# Refining an antibody Fv against the copper resistance protein CopC

An arginine in a loop of the bacterial copper resistance protein CopC offers an antibody a positive charge, hydrogen-bond donors and a long side chain to lean against. Beside that loop, strands present a mixture of hydrophobic and polar residues. All structures and binding effects described here came from computation, with no experimental measurement.

Target sequence: MTAIAVTLITIPRVASAHAVLMRSLPAANSTVHGPDVPVTIQFNSRVDSARSTLLLSMPGGEAKPLVLEKQTAPDTLTTHATQLTPGKYAIRWQVLATDGHITRGQISFAVQ

Starting Fv: VH: EVQLVESGGGLVQPGGSLRLSCAASGYTSSTYTINWVRQAPGKGLEWVGDINIDNGYTNYNQNFKDRFTISRDKSKNTAYLQMNSLRAEDTAVYYCARAETSEDLLNVILYWGQGTLVTVSS VL: DIQMTQSPSSLSASVGDRVTITCRASESISWFGINYLNWFQQKPGKAPKLLIYSASRLQSGVPSRFSGSGSGTDFTLTISSLQPEDFATYYCHQGNDFPWAFGQGTKVEIK

Predicted complex (target, then binder):
């Protein structure tokens, strides 16, 4: 008599595949030195720089677009924020995720 | 100066296939996409999809995704629209259009070609 | 998907009239004060031409009689004094999320 063991494989349910921020420079809630701040934002999957926007929120509440550099890694966006005075800033990002929809978030940092 | 020239339109039978080309020229220092937008006779504009020429990433209107494919040849700065299983309702002028995201232009279609006519008729 | 609804579908007006065209999005197309709403003009037999971007910004070379306003879901294109060359069809467009979408168009005819 041969016993047949049935193994149940549980596949974890994954939420919709939105872009997830994996790492950033500046790091979230960090303090950096200006006036020129290089920006690198890496995601969990491919993003399309031509379909992505980074806004810099200034200490006074205004926001301006940052010009994205040509993409050299498929999961990464790069730019520079220039002529920053000391204060609190946020990078607001939106990217086209692999699920075909725009995903949005932010990164807060300070300049001294 | 940015210029876009579509080609490859013509008469095709239902169920047939056709490939459109969009040759882009002119200097650019910004990131951009080539968009396909169609207009049936007497009707409005309908976005078909787009492609980033540098990396080949595409995005589609789901109404077309199973029959239409967007591709590019980076060395020729040219985008393509491959249309399969064509139907009478696909009869339209097909435009290619360049969209930019820059300091002042956020997801804006700025440049259009003159369009190429596709007629699907037995 | 975001639906864009224009009103009216067509109108007739005289030279010198003020013309107002509205566009409604089925959900907000604004993000941190940026409105992803654009207006295009299309004349018969021609490709569309950008008039207004980001809801209210006038494209270079477009006459100042054109203006745009609105935010969120409700947007307006205004022609302050209609000219003979403004006889065209006008489209709104949203660039907020994919798929991108145009309104159905508003045909402006001169009486």
């Amino acid at each position: 008599m041969t016993a047949i063991a049935v193994t149940l494989i549980t596949i974890p349910r994954v939420a919709s595949a939105h872009a997830v921020l994996m790492r950033s420079l500046p790091a979230a809630n960090s303090t950096v030195h200006g006036p020129d701040v290089p920006v690198t934002i890496q995601f969990n999957s491919r993003v399309d720089s031509a379909r992505s926007t980074l806004l810099l929120s200034m200490p006074g509440g205004e926001a301006k677009p940052l010009v994205l550099e040509k993409q050299t890694a498929p999961d990464t966006l790069t730019t520079h924020a220039t002529q920053l005075t000391p204060g609190k800033y946020a990078i607001r990002w939106q990217v086209l995720a692999t699920d075909g929809h725009i995903t949005r978030g932010q990164i807060s940092f300070a300049v001294q | 100066e940015v210029q876009l020239v579509e080609s490859g339109g013509g008469l095709v039978q239902p169920g047939g296939s056709l490939r459109l080309s969009c040759a882009a020229s002119g200097y650019t220092s910004s990131t951009y996409t080539i968009n396909w937008v169609r207009q049936a006779p007497g009707k409005g504009l309908e976005w078909v999809g787009d492609i980033n020429i540098d990396n080949g990433y595409t995005n589609y209107n789901q109404n077309f995704k199973d029959r239409f494919t967007i591709s590019r040849d980076k060395s020729k700065n040219t985008a393509y629209l491959q249309m399969n299983s064509l139907r009478a309702e696909d009869t339209a002028v097909y435009y290619c259009a360049r969209a930019e995201t820059s300091e002042d232009l956020l997801n804006v279609i700025l440049y259009w070609g003159q369009g190429t006519l596709v007629t699907v008729s037995s | 998907d975001i639906q864009m609804t224009q009103s009216p579908s067509s109108l007739s007006a005289s030279v010198g009239d003020r013309v107002t065209i509205t566009c409604r999005a089925s959900e907000s197309i604004s993000w941190f004060g940026i409105n992803y709403l654009n207006w295009f003009q299309q004349k018969p037999g021609k490709a569309p031409k950008l008039l207004i971007y980001s809801a209210s910004r006038l494209q270079s070379g477009v006459p100042s009689r054109f203006s745009g306003s609105g935010s969120g879901t409700d947007f307006t294109l205004t022609i302050s004094s209609l000219q003979p060359e403004d006889f065209a069809t006008y489209y709104c467009h949203q660039g907020n999320d994919f798929p991108w979408a145009f309104g159905q168009g508003t045909k402006v005819e001169i009486k």

Numbering runs sequentially along each chain. Binder residues are marked VH or VL, and the residues they contact belong to CopC. The loop arginine, Arg51, lay among VH Thr33, VH Asn35, VH Asp50, VL Phe98 and VL Trp100. Each variant was built on the best design so far and compared with it, beginning with the starting Fv.

## 1. VH D50G and VL D97G

VH Asp50 formed a salt bridge with Arg51. VL Asp97 hydrogen-bonded to His101 and the backbone of Ile102, and also rested against Ile102. Replacing both with glycine greatly reduced predicted binding, and the variant could not be placed reliably on CopC. Glycine has no side chain to make such bonds, although this pair could not show which loss mattered more.

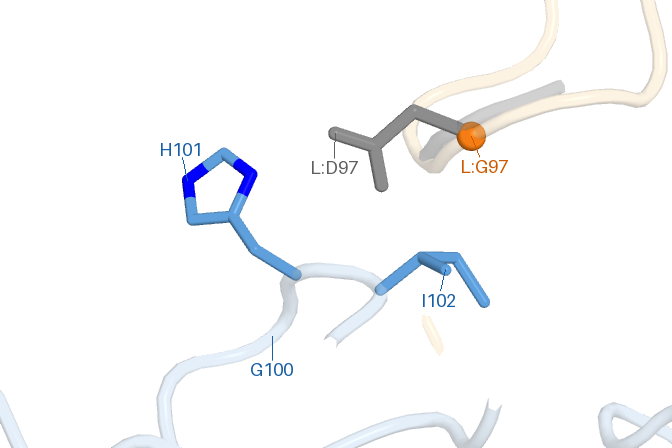
VL D97G on the earlier design's pose near CopC Gly100, His101 and Ile102, with the old side chain gray, the new residue orange and the target blue. Only one of the repeated predictions is pictured each time, with dashes for its possible hydrogen bonds; only those that persist from model to model count as bonds in the text.

## 2. VL F32L and VL F98I

Two aromatic rings became aliphatic side chains: VL Phe32, which lay against Arg92, and VL Phe98, which touched Arg51 and Leu96. The variant ranked lower, and its binding geometry was uncertain. Flat rings can stack against arginine in a way branched side chains cannot, so either change might have contributed.

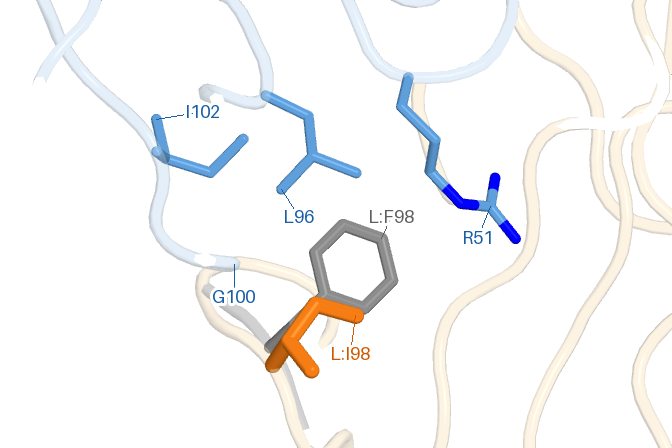
VL F98I on the earlier design's pose, with CopC Arg51, Leu96, Gly100 and Ile102.

## 3. VH L106I and VL D97L

VH Leu106 touched Pro65, while VL Asp97 bonded to His101 and Ile102. The predicted effect of changing both was strongly negative, and no dependable complex emerged. Leucine is close to aspartate in shape but cannot hydrogen-bond through its side chain. That was a plausible cause, though the isoleucine was not tested separately.

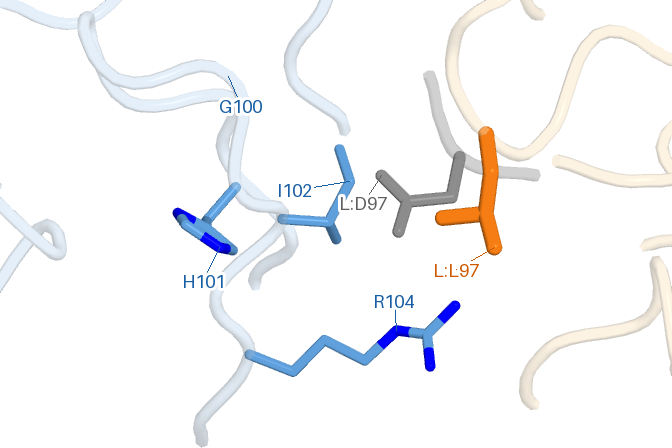
VL D97L beside CopC Gly100, His101, Ile102 and Arg104.

## 4. VH D54Y and VL D97I

This variant replaced VH Asp54, which only grazed Lys70, together with VL Asp97, the partner of His101 and Ile102. It ranked far lower and had no well-defined position on the target. The loss of polar bonds at VL 97 was again a suspect, but the bulky tyrosine could also have played a part.

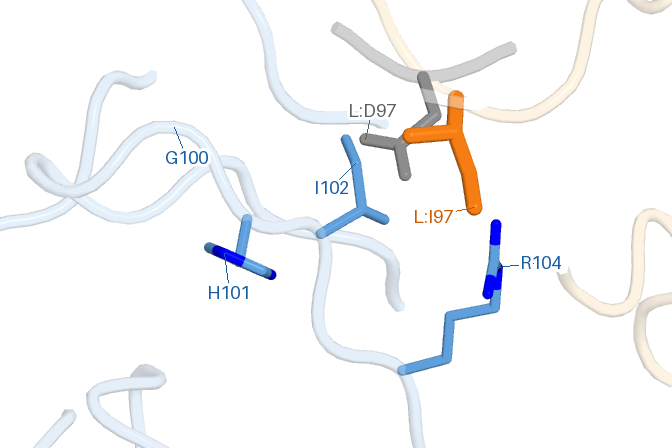
VL D97I with CopC Gly100, His101, Ile102 and Arg104.

## 5. VH N59K

VH Asn59 made only glancing contact with Leu96 and Gly100. With lysine there, predicted binding was sharply reduced and the docking became unreliable. Such light contacts did not explain so large an effect. Possibly this spot near the target's backbone suited a short polar side chain better than a long charged one.

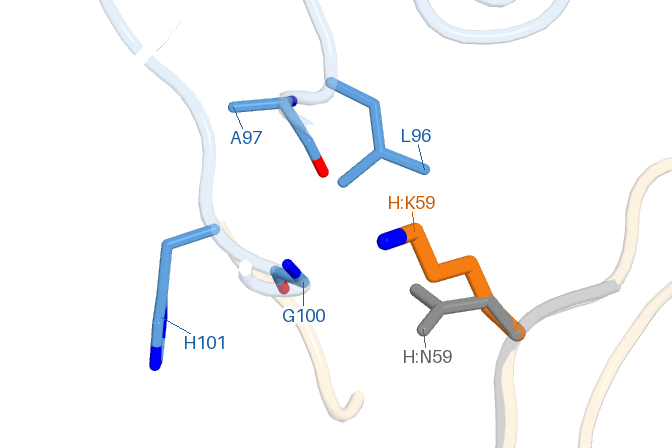
VH N59K on the earlier design's pose, near CopC Leu96, Ala97, Gly100 and His101.

## 6. VL F98L

VL Phe98, whose ring touched Arg51 and Leu96, became leucine. Predicted binding was essentially unchanged, and the starting Fv remained the best design so far. The leucine kept the contact with Leu96 but lost the one with Arg51, while VH Asn52 gained a contact with Ala50. A hydrophobic side chain seemed sufficient here, even without a ring.

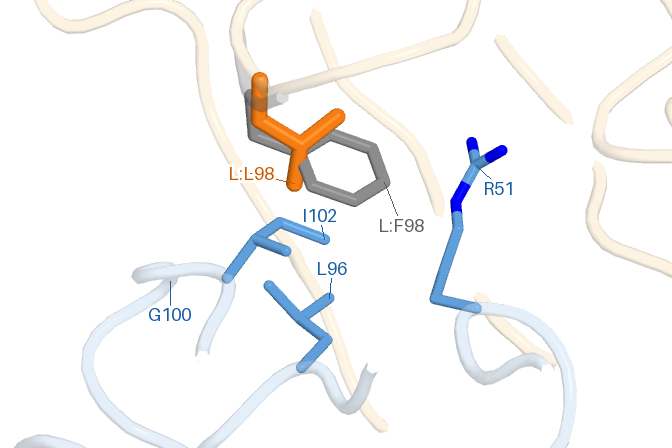
VL F98L among CopC Arg51, Leu96, Gly100 and Ile102.

## 7. VL D97G

This time VL Asp97, with its bonds to His101 and the Ile102 backbone, was the only residue changed. The variant ranked far lower, with no trustworthy binding mode. Losing this aspartate was therefore enough for a large predicted penalty, probably because its carboxylate anchored the VL loop to the target strand. That reading also fitted the paired variants carrying glycine, leucine or isoleucine here.

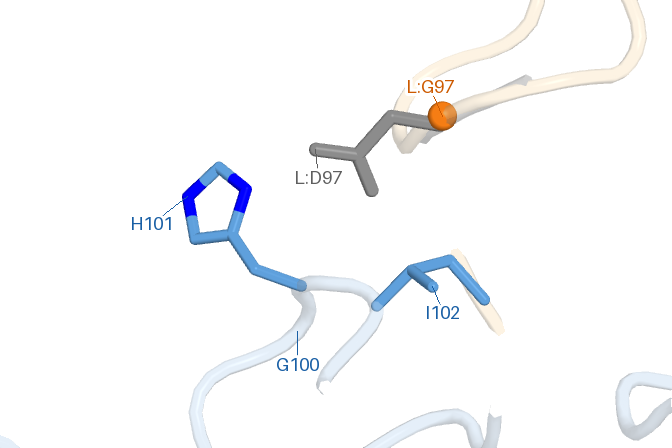
VL D97G on the earlier design's pose, beside CopC Gly100, His101 and Ile102.

## 8. VH T31D and VH L105G

VH Thr31 rested against Ala50, and VH Leu105 had no consistent contact with CopC. Together, the changes greatly improved predicted binding, and both were carried forward.

VH Asp31 kept the Ala50 contact and added a hydrogen bond to Ser49, while the backbone of VH Gly105 bonded to Thr53. Elsewhere, VH Asp50 settled against Arg51, and VH Asn59 now touched Leu96 and hydrogen-bonded to the Gly100 backbone. Aspartate is a good acceptor for a serine hydroxyl, and glycine may have let its loop approach the target more closely. Neither change was tested alone, so the credit belonged to the pair.

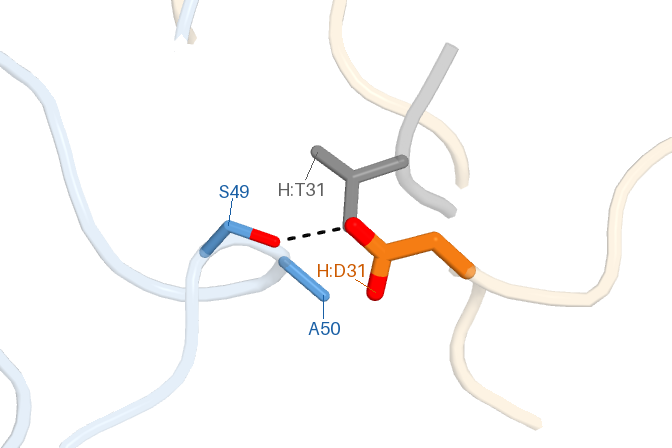
VH T31D next to CopC Ser49 and Ala50.

## 9. VL N96T

VL Asn96 hydrogen-bonded to Arg104 through both its backbone and its side chain. Threonine had a strongly negative predicted effect, leaving the arrangement of the complex in doubt. Although polar, threonine is shorter and branches close to the backbone, so it may have been unable to reproduce the asparagine's bonding geometry.

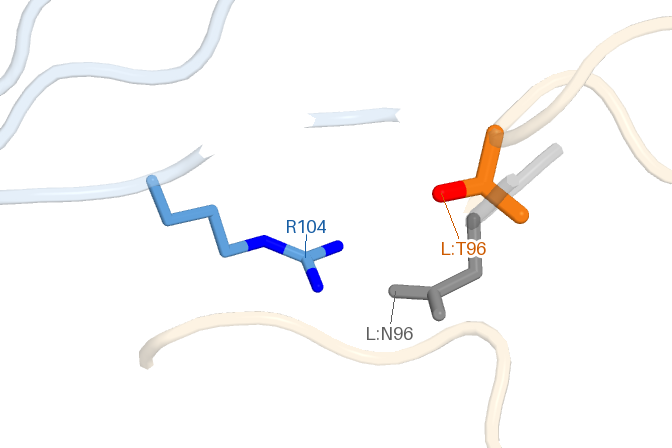
VL N96T with CopC Arg104.

## 10. VH T33D and VH N52I

VH Thr33 lay against Arg51, and VH Asn52 hydrogen-bonded to and touched Asp48. Changing both reduced predicted binding severely, and no reliable placement was found. An aspartate near Arg51 might look attractive, but VH Asp50 already supplied a countercharge, and isoleucine could not bond to Asp48. Either crowded negative charge or the missing bond could have been responsible.

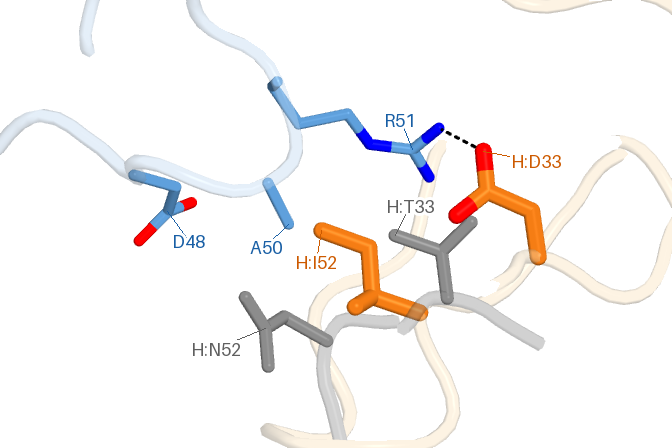
VH T33D and VH N52I near CopC Asp48, Ala50 and Arg51.

## 11. VL F32L

VL Phe32, the ring against Arg92, was now changed on its own. The variant ranked far lower than the best design so far and lacked a convincing bound position. This suggested that the arginine favored a flat aromatic face over a merely hydrophobic neighbor, and that the same change could have contributed to the result of variant 2.

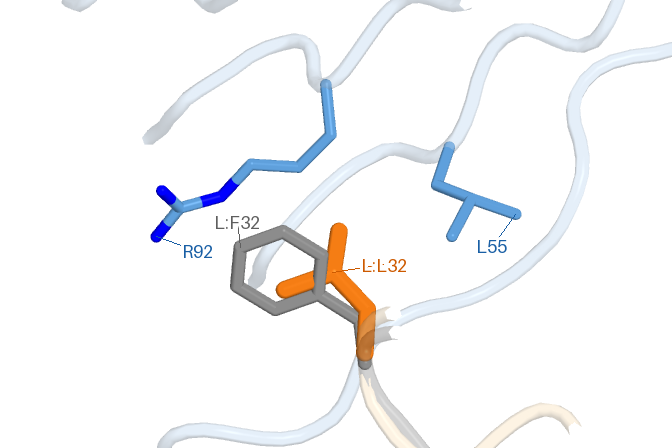
VL F32L on the earlier design's pose, with CopC Leu55 and Arg92.

## 12. VH N107P

VH Asn107 only brushed Ala50 and Arg51. Proline improved predicted binding, and the change joined VH T31D and VH L105G in the best design so far.

The proline touched those two residues just as lightly. VH Asp50 lost some close packing with Arg51 but kept its salt bridge. The contacts thus did not explain the gain; proline restricts the backbone and may have steadied CDR-H3 in a suitable shape.

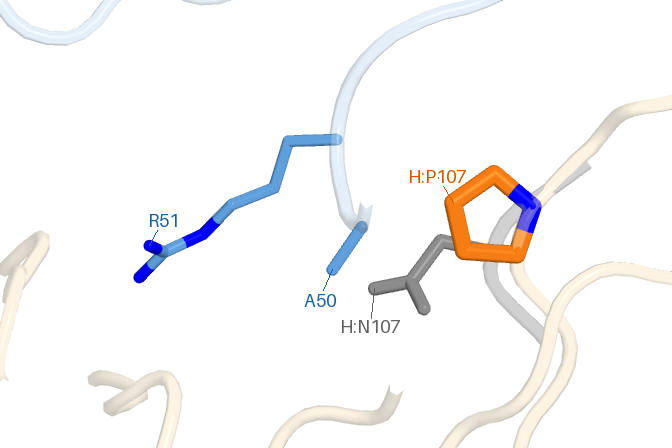
VH N107P beside CopC Ala50 and Arg51.

## 13. VL F98D

By this stage, VL Phe98 touched Arg51, Leu96 and Ile102, and its backbone hydrogen-bonded to His101. With aspartate, predicted binding was much reduced and the modelled complex was unreliable. Given the earlier tolerance for leucine, the likely problem was a charge placed against hydrophobic Leu96 and Ile102, for which nearby Arg51 apparently could not compensate.

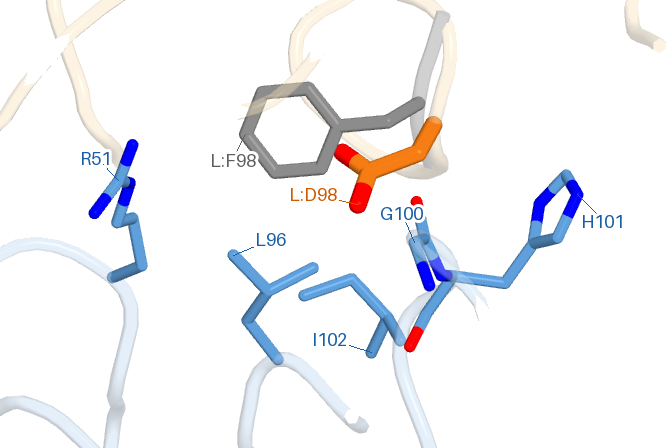
VL F98D on the earlier design's pose, among CopC Arg51, Leu96, Gly100, His101 and Ile102.

## 14. VH Y57S and VL D97Y

VH Tyr57 lay across Arg46 and Asp48 and made a backbone-mediated hydrogen bond with Arg51. VL Asp97 still bonded to His101 and the Ile102 backbone. The predicted effect was strongly negative, and the variant's position on CopC was unresolved. Serine gave up a broad contact surface, and tyrosine replaced a compact carboxylate with a large ring. Since losing VL Asp97 had been costly by itself, this said little about VH Tyr57.

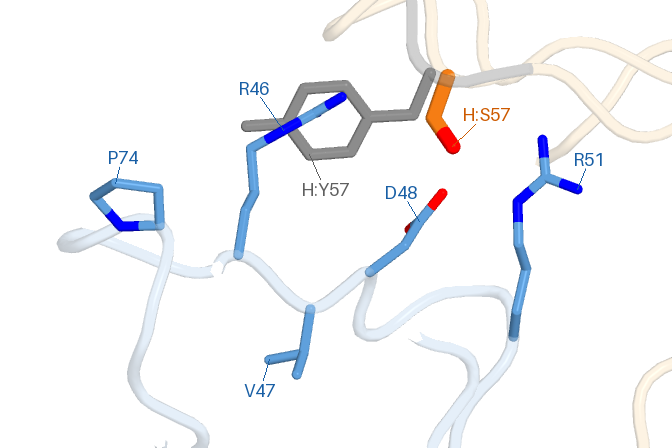
VH Y57S with CopC Arg46, Val47, Asp48, Arg51 and Pro74.

## 15. VH N59L

VH Asn59 now rested against Leu96 and Gly100 and hydrogen-bonded to the Gly100 backbone. The leucine variant ranked far lower.

Leucine touched Arg51 and Leu96, but the bond to Gly100 was gone. So were the bond from VH Asp31 to the Ala50 backbone, the backbone bond from VL Asn96 to Arg104, and the contact of VL Phe98 with Ile102. Taken with the lysine result, this suggested that a small amide fitted best here, and that replacing it could disturb both chains' contacts.

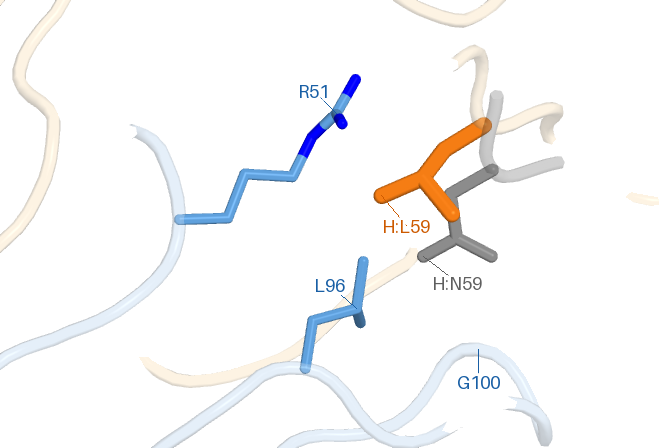
VH N59L near CopC Arg51, Leu96 and Gly100.

## 16. VL W31F

VL Trp31 spread across Thr53, Leu55, Arg92, Trp93, Gln94 and Arg104. Phenylalanine reduced predicted binding markedly, and no binding mode could be assigned with confidence. The smaller ring probably could not cover this broad strand surface as tryptophan did.

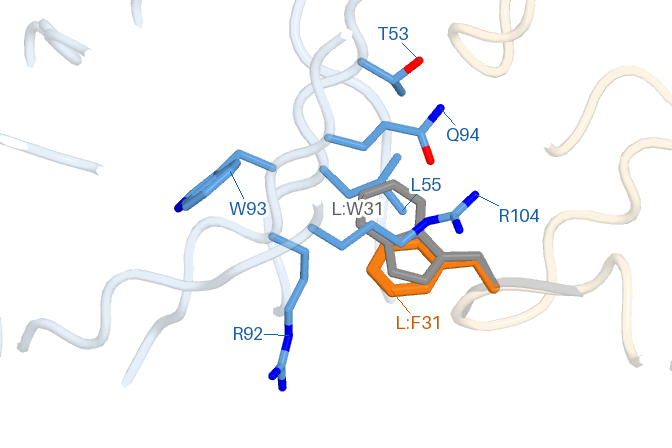
VL W31F on the earlier design's pose, with CopC Thr53, Leu55, Arg92, Trp93, Gln94 and Arg104.

## The final design

The best design overall was variant 12, carrying VH T31D, VH L105G and VH N107P. It ranked far higher than the starting Fv, although its predicted interface was only moderately confident.

Final Fv: VH: EVQLVESGGGLVQPGGSLRLSCAASGYTSSDYTINWVRQAPGKGLEWVGDINIDNGYTNYNQNFKDRFTISRDKSKNTAYLQMNSLRAEDTAVYYCARAETSEDGLPVILYWGQGTLVTVSS VL: DIQMTQSPSSLSASVGDRVTITCRASESISWFGINYLNWFQQKPGKAPKLLIYSASRLQSGVPSRFSGSGSGTDFTLTISSLQPEDFATYYCHQGNDFPWAFGQGTKVEIK

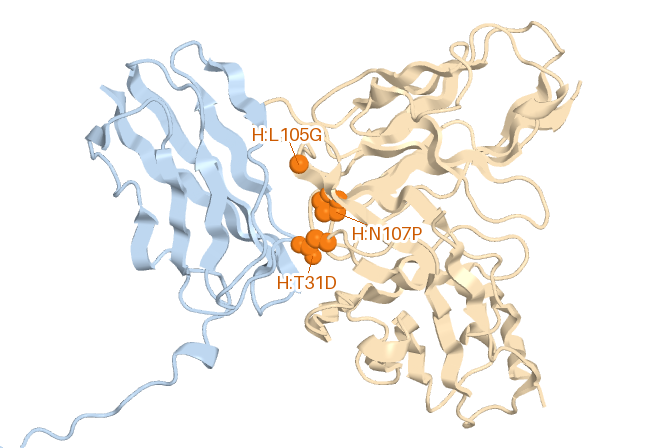
The final complex, with CopC pale blue, the Fv pale orange and the side chains that differ from the start as orange spheres.

## What CopC asks of a binder

Along the target's strands, the predictions favored keeping the original VL residues: a large aromatic at Trp31, a ring at Phe32 against Arg92, an amide at Asn96 for Arg104, and a carboxylate at Asp97 for His101 and the Ile102 backbone. VL 98 called for a hydrophobic side chain against Leu96, with phenylalanine and leucine ranking alike in the starting Fv. Nearby, VH 59 favored asparagine, which bonded to the Gly100 backbone.

Around the Arg51 loop, the favored design kept the VH Asp50 salt bridge and the contacts of VH Thr33, Asn52 and Tyr57, though none of these was tested alone. The predicted gains came from VH positions that had made little or no contact: Asp31 paired with Gly105, bonding to Ser49 and Thr53 respectively, and Pro107, which may have stiffened CDR-H3.

The predictions argued against shrinking VL Trp31, removing the ring at VL 32, replacing VL Asn96 or Asp97, putting a negative charge at VL 98, and placing lysine or leucine at VH 59.